# Tuning a nanobody against 5-oxoprolinase subunit A

The nanobody in this tutorial covers a helical patch and its neighbouring arginine-rich loops on 5-oxoprolinase subunit A from Actinomycetes. All structures and binding outcomes here are computed rather than measured.

Target sequence: MDLNSDLGEGFGQWRLGDDEALLDVVTSANVACGFHAGDPSIMRRVCARAAESGVAVGAQVSYRDLAGFGRRFIDVEPAELTADVLYQLGALEAFARVAGSRVRYVKPHGALYNTIVAHEEQAAAVVQAVVEYDRDLPVLGLPGSAWLRLADEAGLTTVAEAFADREYTPQGTLVSRRLPGAVLHDADEIARRCVAMATGEPVTDVEGGLLRLSPESICVHGDTQGAVQIARRVREALTTAGVALAPFAA

Starting nanobody: EVQLVESGGGVVQPGRSLRLSCAASGFTVKYYEMHWVRQAPGKGLEWIGNIDFMGFAFYNPSLKSLVTISRDDSTNTLYLQMNSLRAEDTAIYYCARDWVFGYTDNILDGLDSWGKGTLVTVSS

Predicted complex (target, then binder):
């Protein structure tokens, strides 16, 4: 099972999360590419540390929205979005190569991630960027999204993702983060859900029904107090359950 | 230009039902979380509920048994069905677009486009 997390989301003197601690827990790092967060020095440091730790580096591509941390919808022209994604891929690739590695996958960030679940024109624009850049580059996203469907139709390898700390609707989408009960905080519950996801067992949805998610990667968040400790509990629970931890990308 | 136009308000007797409509233009509703919010006379804004891009609706727990939110993608229209109306349901009802996908702590802070509202008066 792959564990992924967002890394490199600082800017200048500012830090978000604990990149060093997360690199000891995760098998894949979604590294910020400079449009929502991250700068050249941070990208260089995180890529070097990921290579030393055997953690796969993925491009966390976003809207051009540093001020909003990429968390706001932007009605950007598809061709401009394609170019923005290509730019971000190239920027991160330079630092991955210097570290003796490569960018191994793509995972959109924030509002872009959520938008392309349904927004087919923008989803196609992001798919087009990946196709032009490297057709062998796998893409990570929500099952049933336009993002993964259009990527598959374009011949890209798709990777299904689940979120251990989020409630799901009966349709298998995420409950909006700020709604009551949408974000789970109990480490034991989160760890139990991760083990169920990794072993093909069902999890409960927000209405008490059963869902089988069967993800190829599980996202753990590291940007809140106690989040690293929760991520460590998740890793420990998966190991205790006999789940092998490895990046999905070689 | 993004526009939201509510309709279907008016005077209704207690215990009756009413369906409000929100016609959207300048964007496609199914790509966003869409919300209903109301404001009773002399009160603050009260969130009623939302509907996501897959048609799943969430409601304010205090209103969950009384309201249903739905969407017609072919007409780009959002609906609010209200049942068993009470005098305390007298308010201006707004529809609004969420552009931040739940990344704000306060639901109302993420709502960038609002309609002008439609008045519902529940009176015997």
């Amino acid at each position: 099972m792959d564990l992924n997390s967002d890394l490199g989301e600082g800017f200048g003197q500012w830090r978000l999360g604990d990149d060093e601690a997360l690199l000891d827990v995760v098998t894949s790092a979604n590294v910020a590419c400079g449009f929502h967060a991250g700068d050249p020095s941070i990208m260089r440091r995180v890529c070097a540390r990921a290579a030393e730790s055997g953690v796969a580096v993925g491009a966390q591509v976003s809207y051009r929205d540093l001020a909003g941390f990429g968390r706001r919808f932007i009605d950007v022209e598809p061709a401009e979005l394609t170019a923005d994604v290509l730019y971000q891929l190239g920027a991160l690739e330079a630092f991955a190569r210097v570290a003796g590695s490569r960018v191994r996958y793509v995972k959109p960030h924030g509002a872009l991630y959520n938008t392309i679940v349904a927004h087919e024109e923008q989803a196609a624009a992001v798919v087009q960027a990946v196709v032009e850049y490297d057709r062998d580059l796998p893409v990570l996203g929500l099952p049933g999204s336009a993002w993964l469907r259009l990527a598959d139709e374009a011949g890209l390898t798709t990777v299904a993702e689940a979120f251990a700390d989020r409630e799901y609707t009966p349709q298998g989408t995420l409950v909006s983060r700020r709604l009551p009960g949408a974000v789970l905080h109990d480490a034991d519950e989160i760890a139990r859900r991760c083990v169920a996801m990794a072993t093909g067992e069902p999890v409960t949805d927000v209405e008490g029904g059963l869902l089988r998610l069967s993800p190829e990667s599980i996202c753990v968040h590291g940007d809140t107090q106690g989040a690293v400790q929760i991520a460590r509990r998740v890793r420990e629970a998966l190991t205790t359950a006999g789940v092998a931890l490895a990046p999905f990308a070689a | 230009e993004v526009q939201l136009v509510e309709s279907g308000g008016g005077v209704v007797q207690p215990g009756r039902s009413l369906r409000l409509s929100c016609a959207a233009s300048g964007f496609t509703v199914k790509y966003y979380e869409m919300h209903w919010v109301r404001q009773a006379p002399g009160k603050g804004l009260e969130w009623i509920g939302n509907i996501d891009f897959m048609g799943f609706a969430f409601y304010n727990p205090s209103l969950k048994s009384l309201v249903t939110i739905s969407r017609d993608d072919s007409t780009n229209t959002l609906y609010l069905q209200m049942n068993s109306l009470r005098a305390e349901d007298t308010a201006i009802y707004y529809c609004a677009r969420d552009w931040v996908f739940g990344y704000t702590d306060n639901i109302l802070d993420g709502l960038d486009s609002w309609g002008k509202g439609t008045l519902v008066t529940v009176s015997s």

Each round makes one edit to the running best, initially this nanobody, and compares the two. Numbering is sequential along each chain, rather than by an antibody scheme.

## Round 1: Phe53 to Ile

Problem: Phe53, in the binder's CDR2 loop, rests against the target's helical Val117 and Ala118. Is an edit to Ile predicted to be affinity-enhancing, affinity-reducing or affinity-neutral?

Solution: Affinity-enhancing, so Ile53 joins the running best. It keeps target Ala118, while binder Met54 picks up Val117 and binder Phe101 loses target Phe73. A smaller hydrophobic residue may fit the helix more comfortably.

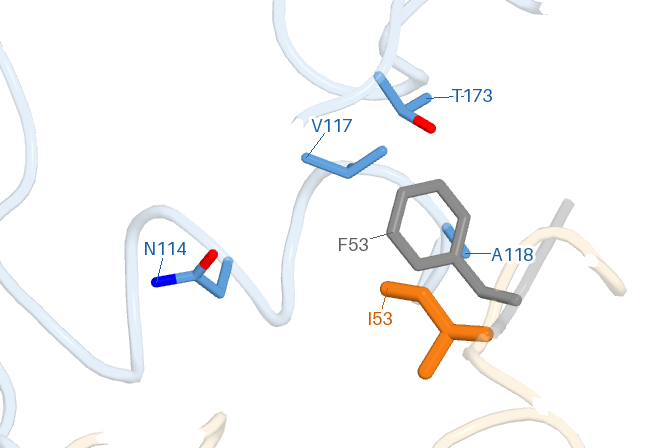
Phe53 to Ile, with the old side chain gray, the new one orange, and target Asn114, Val117, Ala118 and Thr173 blue. Throughout, dashed lines are the polar contacts of just the one model drawn; some don't hold up in repeat predictions, and the text doesn't count them.

## Round 2: Thr104 to Pro

Problem: Thr104 in CDR3 hydrogen-bonds to target Arg178. What is the expected binding outcome of Pro here?

Solution: Probably diminished binding, so Thr104 stays. Proline touches Arg178 without that bond. Among other shifts, binder Trp99 loses its backbone bond to target Phe73, suggesting that the rigid ring distorts CDR3.

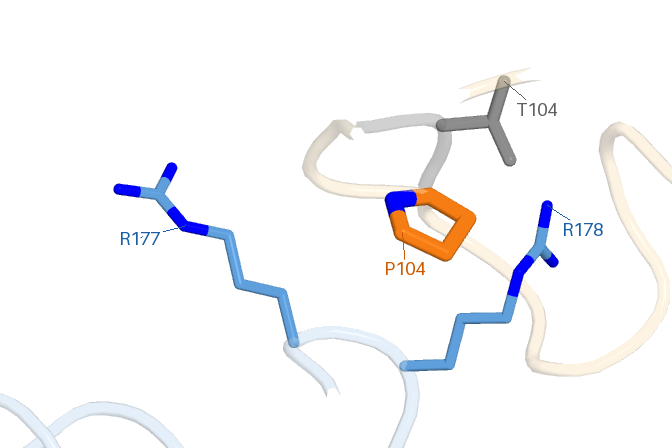
Thr104 to Pro, beside target Arg177 and Arg178.

## Round 3: Phe58 to Ile

Problem: Phe58 in CDR2 lies against target Val175 and Leu179. Is the modelled effect of Ile on affinity positive, negative or null?

Solution: About null, and Phe58 is retained. Isoleucine reaches the same partners, so either hydrophobic shape seems to suit this patch.

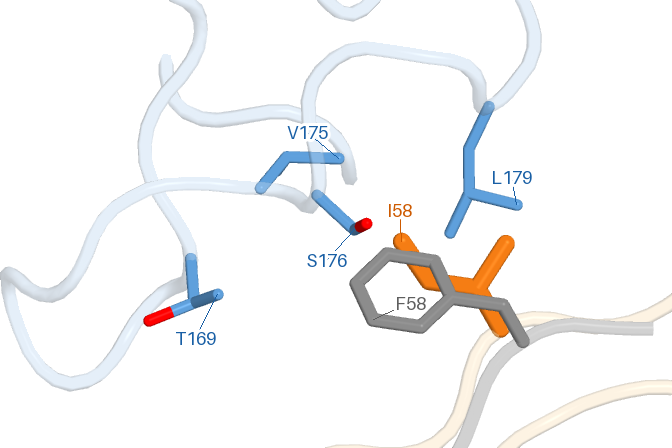
Phe58 to Ile, with target Thr169, Val175, Ser176 and Leu179.

## Round 4: Phe101 to Trp

Problem: Phe101 in CDR3 meets the target's helical Ala111, Asn114 and Thr115. Is predicted binding better with Trp, or not?

Solution: No, it is worse, and Phe101 stays. Tryptophan touches the same residues, so the contacts do not explain the drop, though its bulk may fit awkwardly.

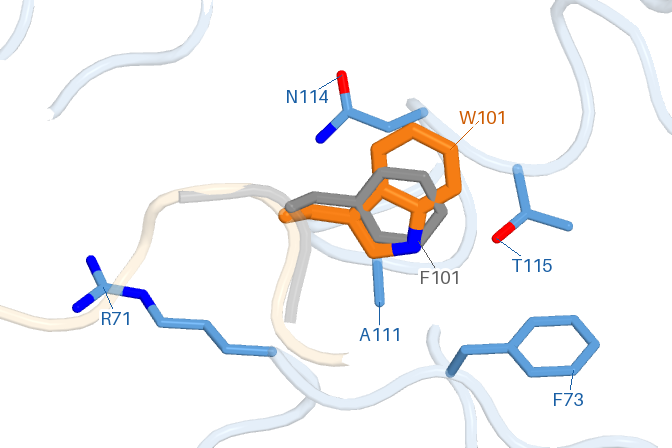
Phe101 to Trp, among target Phe73, Ala111, Asn114 and Thr115.

## Round 5: Phe101 to Asn

Problem: Asn now replaces the same ring beside target Ala111, Asn114 and Thr115. Is this predicted to enhance affinity, reduce it or leave it alone?

Solution: Reduce it, and the edit is dropped. Asn101 leaves the helix for contact and a backbone hydrogen bond with target Arg71, which probably cannot repay the lost packing.

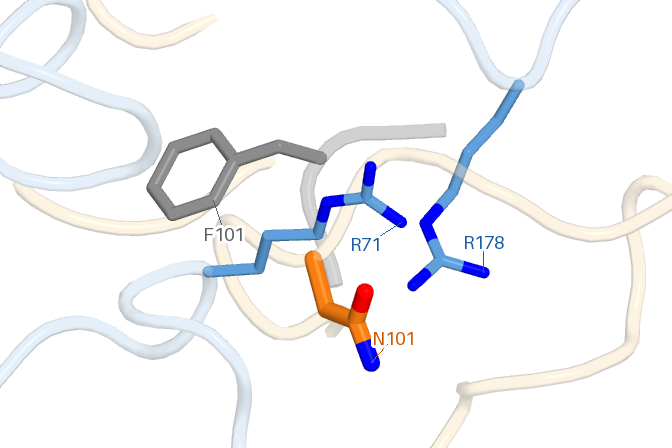
Phe101 to Asn near target Arg71 and Arg178, with the old binder overlaid on the new pose.

## Round 6: Phe101 to Ser

Problem: What binding outcome is expected when Ser replaces Phe101 against that same helical patch?

Solution: Probably weaker binding, so Phe101 remains. Serine reaches only target Ala111 and seems too small to cover the surface.

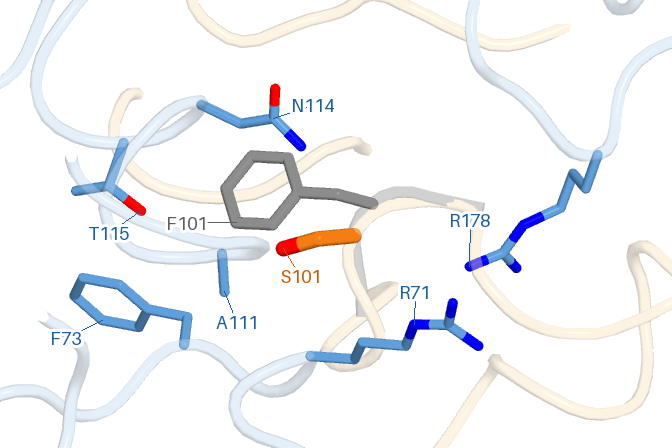
Phe101 to Ser, with target Ala111, Asn114 and Thr115.

## Round 7: Tyr31 to Ser

Problem: Tyr31 in CDR1 leans on target Ala118 and His119. Is the computed effect of Ser on affinity positive, negative or null?

Solution: Strongly negative, and Tyr31 is kept. No reliable bound structure emerges, so lost aromatic packing is only a plausible explanation.

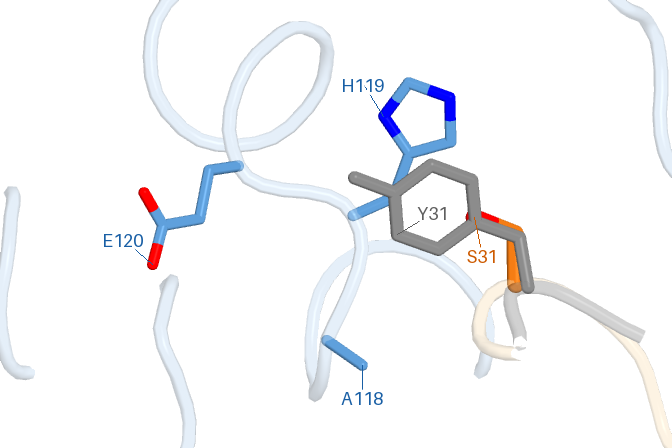
Tyr31 to Ser, near target Ala118, His119 and Glu120.

## Round 8: Tyr103 to Leu

Problem: Tyr103 in CDR3 contacts target Arg71, Gly110 and Arg177. Is modelled binding better with Leu, or not?

Solution: No, it is far worse, and Tyr103 stays. The variant cannot be placed with confidence. A flat ring may lie against arginines and glycine in a way that branched leucine cannot.

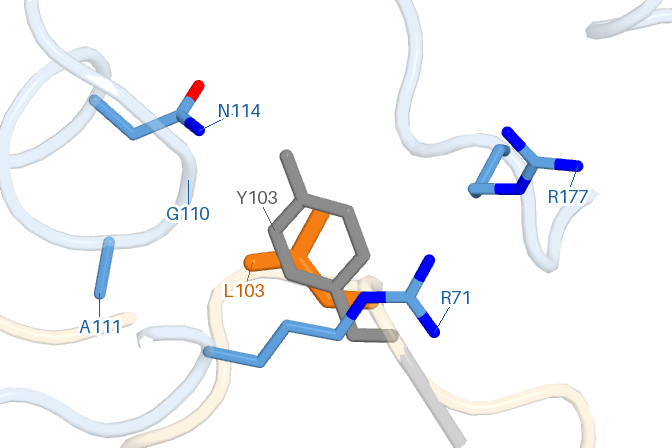
Tyr103 to Leu, among target Arg71, Gly110, Asn114 and Arg177.

## Round 9: Asp98 to Val

Problem: Asp98 in CDR3 forms a salt bridge with target Arg178. Would you categorise the prediction for Val as affinity-enhancing, affinity-reducing or affinity-neutral?

Solution: Roughly neutral, and Asp98 is retained. Valine still touches Arg178. Some packing is lost elsewhere, but CDR3 gains hydrogen bonds to the target backbone at Arg71 and Phe73, perhaps offsetting the missing charge pair.

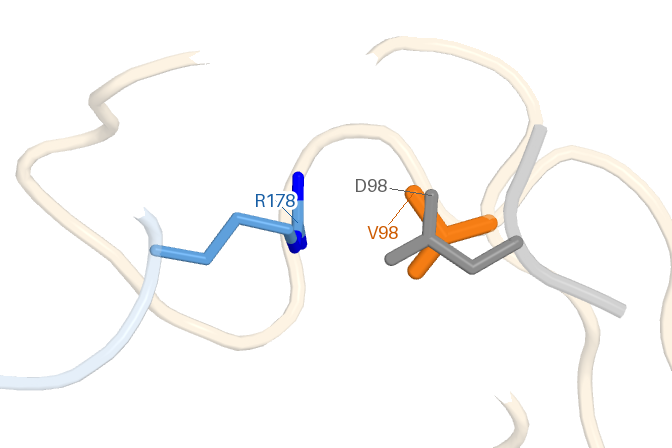
Asp98 to Val, beside target Arg178.

## Round 10: Phe56 to Asn

Problem: Phe56 in CDR2 spans target Thr169, Pro170, Val206 and Glu207. What is the expected binding outcome of Asn?

Solution: Probably improved binding, and Asn56 enters the running best. It hydrogen-bonds to target Thr173, while binder Ile53, Phe58 and Thr104 gain contacts with target Thr115, Thr169 and Arg178, respectively. A compact amide may suit this partly polar surface and let its neighbours settle.

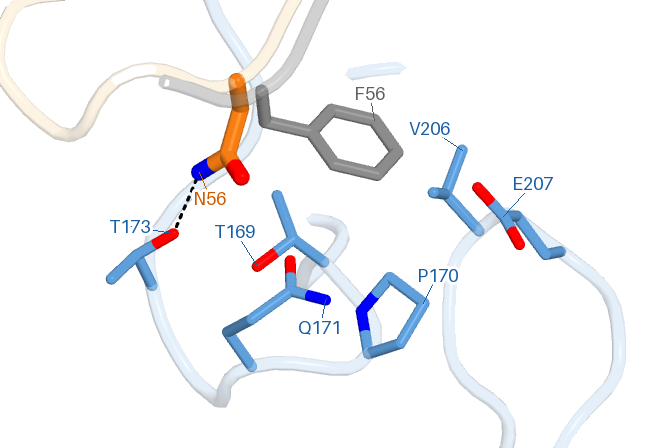
Phe56 to Asn, with target Thr169, Pro170, Thr173, Val206 and Glu207.

## Round 11: Trp99 to Asn

Problem: Trp99 in CDR3 presses against target Arg72 and shares a backbone hydrogen bond with target Phe73. Is the predicted effect of Asn on affinity positive, negative or null?

Solution: Positive, so Asn99 is carried forward. The backbone bond survives without the Arg72 contact. Binder Met54 gains target Ala118, and binder Ile107 replaces Thr104 in making a backbone bond to target Arg178. Shedding the large ring may help the loop seat itself.

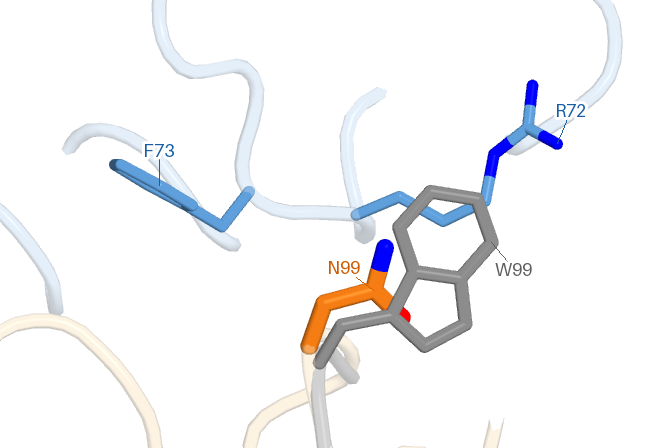
Trp99 to Asn, beside target Arg72 and Phe73.

## Round 12: Phe101 to Glu

Problem: Binder Phe101 now touches target Phe73, Ala111, Asn114 and Thr115. Is computed binding better with Glu, or not?

Solution: No, it is much worse, and Phe101 remains. Glu101 makes a salt bridge with target Arg71 and a hydrogen bond to Asn114, but binder Tyr103 loses target Arg71 and Gly110. The polar bonds apparently cannot make up for the aromatic packing given up.

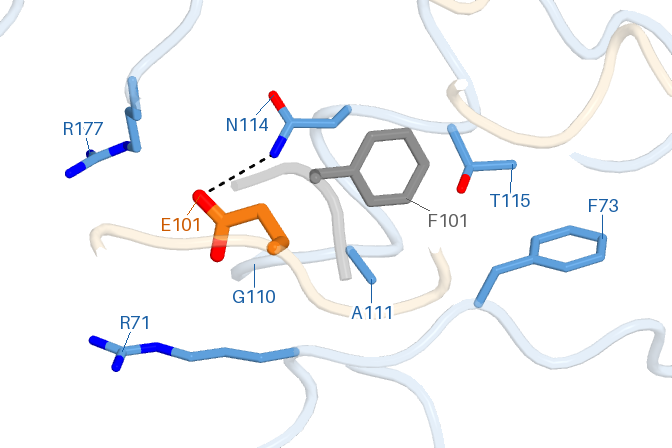
Phe101 to Glu, among target Arg71, Phe73, Gly110 and Asn114.

## Round 13: Asp98 to Leu

Problem: Binder Asp98 still pairs with target Arg178. Is Leu predicted to be affinity-enhancing, affinity-reducing or affinity-neutral?

Solution: Sharply affinity-reducing, so Asp98 stays. There is no trustworthy pose to inspect. Since valine is tolerated in an earlier design, charge loss alone seems an incomplete explanation; leucine's longer reach or the intervening edits may matter.

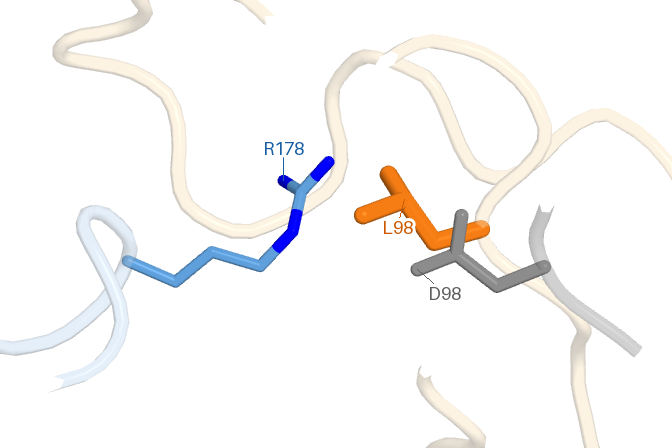
Asp98 to Leu, beside target Arg178.

## Round 14: Ile53 to Trp

Problem: Binder Ile53 sits against target Thr115 and Ala118. What binding outcome is expected with Trp?

Solution: Probably greatly diminished binding, and Ile53 is kept. Tryptophan instead contacts target Asn114 and bonds to its backbone, while binder Met54 trades target Ala118 for Thr173. Despite a new salt bridge from binder Glu33 to target Arg178, the bulk likely upsets the fit along the helix.

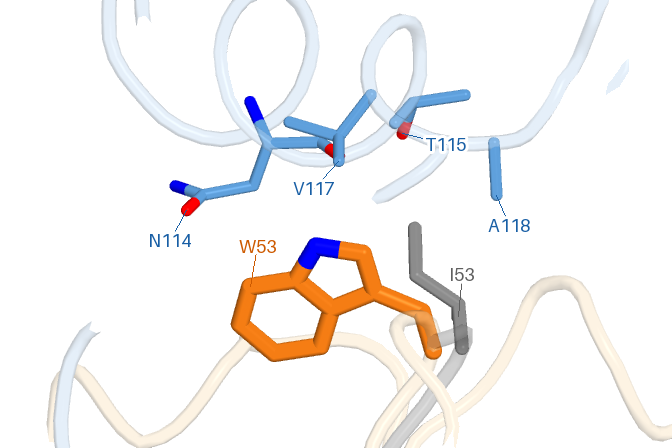
Ile53 to Trp, with target Asn114, Thr115, Val117 and Ala118.

## Phe53 to Ile, Phe56 to Asn and Trp99 to Asn together

The best design overall carries these three edits. Its predicted binding is far better than the starting nanobody's, with moderate confidence in the modelled interface.

Final nanobody: EVQLVESGGGVVQPGRSLRLSCAASGFTVKYYEMHWVRQAPGKGLEWIGNIDIMGNAFYNPSLKSLVTISRDDSTNTLYLQMNSLRAEDTAIYYCARDNVFGYTDNILDGLDSWGKGTLVTVSS

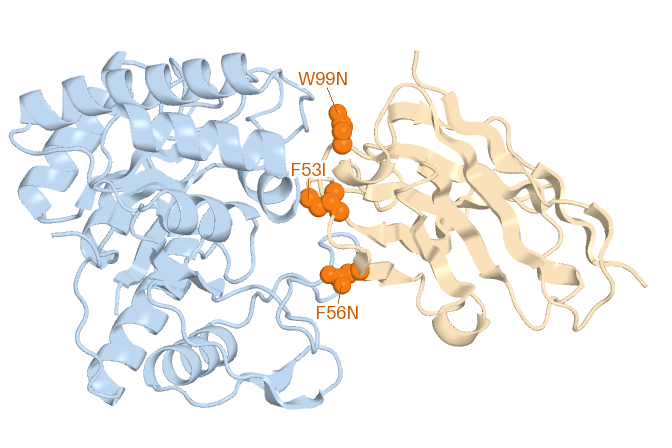
The final complex, with the target pale blue, the binder pale orange and the changed side chains as orange spheres.

What does this target want? The predictions favor aromatic binder residues at three places: Tyr31 against target Phe73 and His119, Phe101 on the helix, and Tyr103 by target Arg71, Gly110 and Arg177. They prefer smaller residues elsewhere: hydrophobic Ile at binder position 53, hydrogen-bonding Asn at 56, and Asn at 99, where the backbone makes the contact. Binder position 58 accepts Phe or Ile, and Asp98 complements target Arg178, although Val does about as well in the design where it is tried.

The predictions disfavor Trp at binder positions 53 and 101, small polar or acidic residues at 101, Ser at 31, Leu at 98 or 103, and Pro at 104.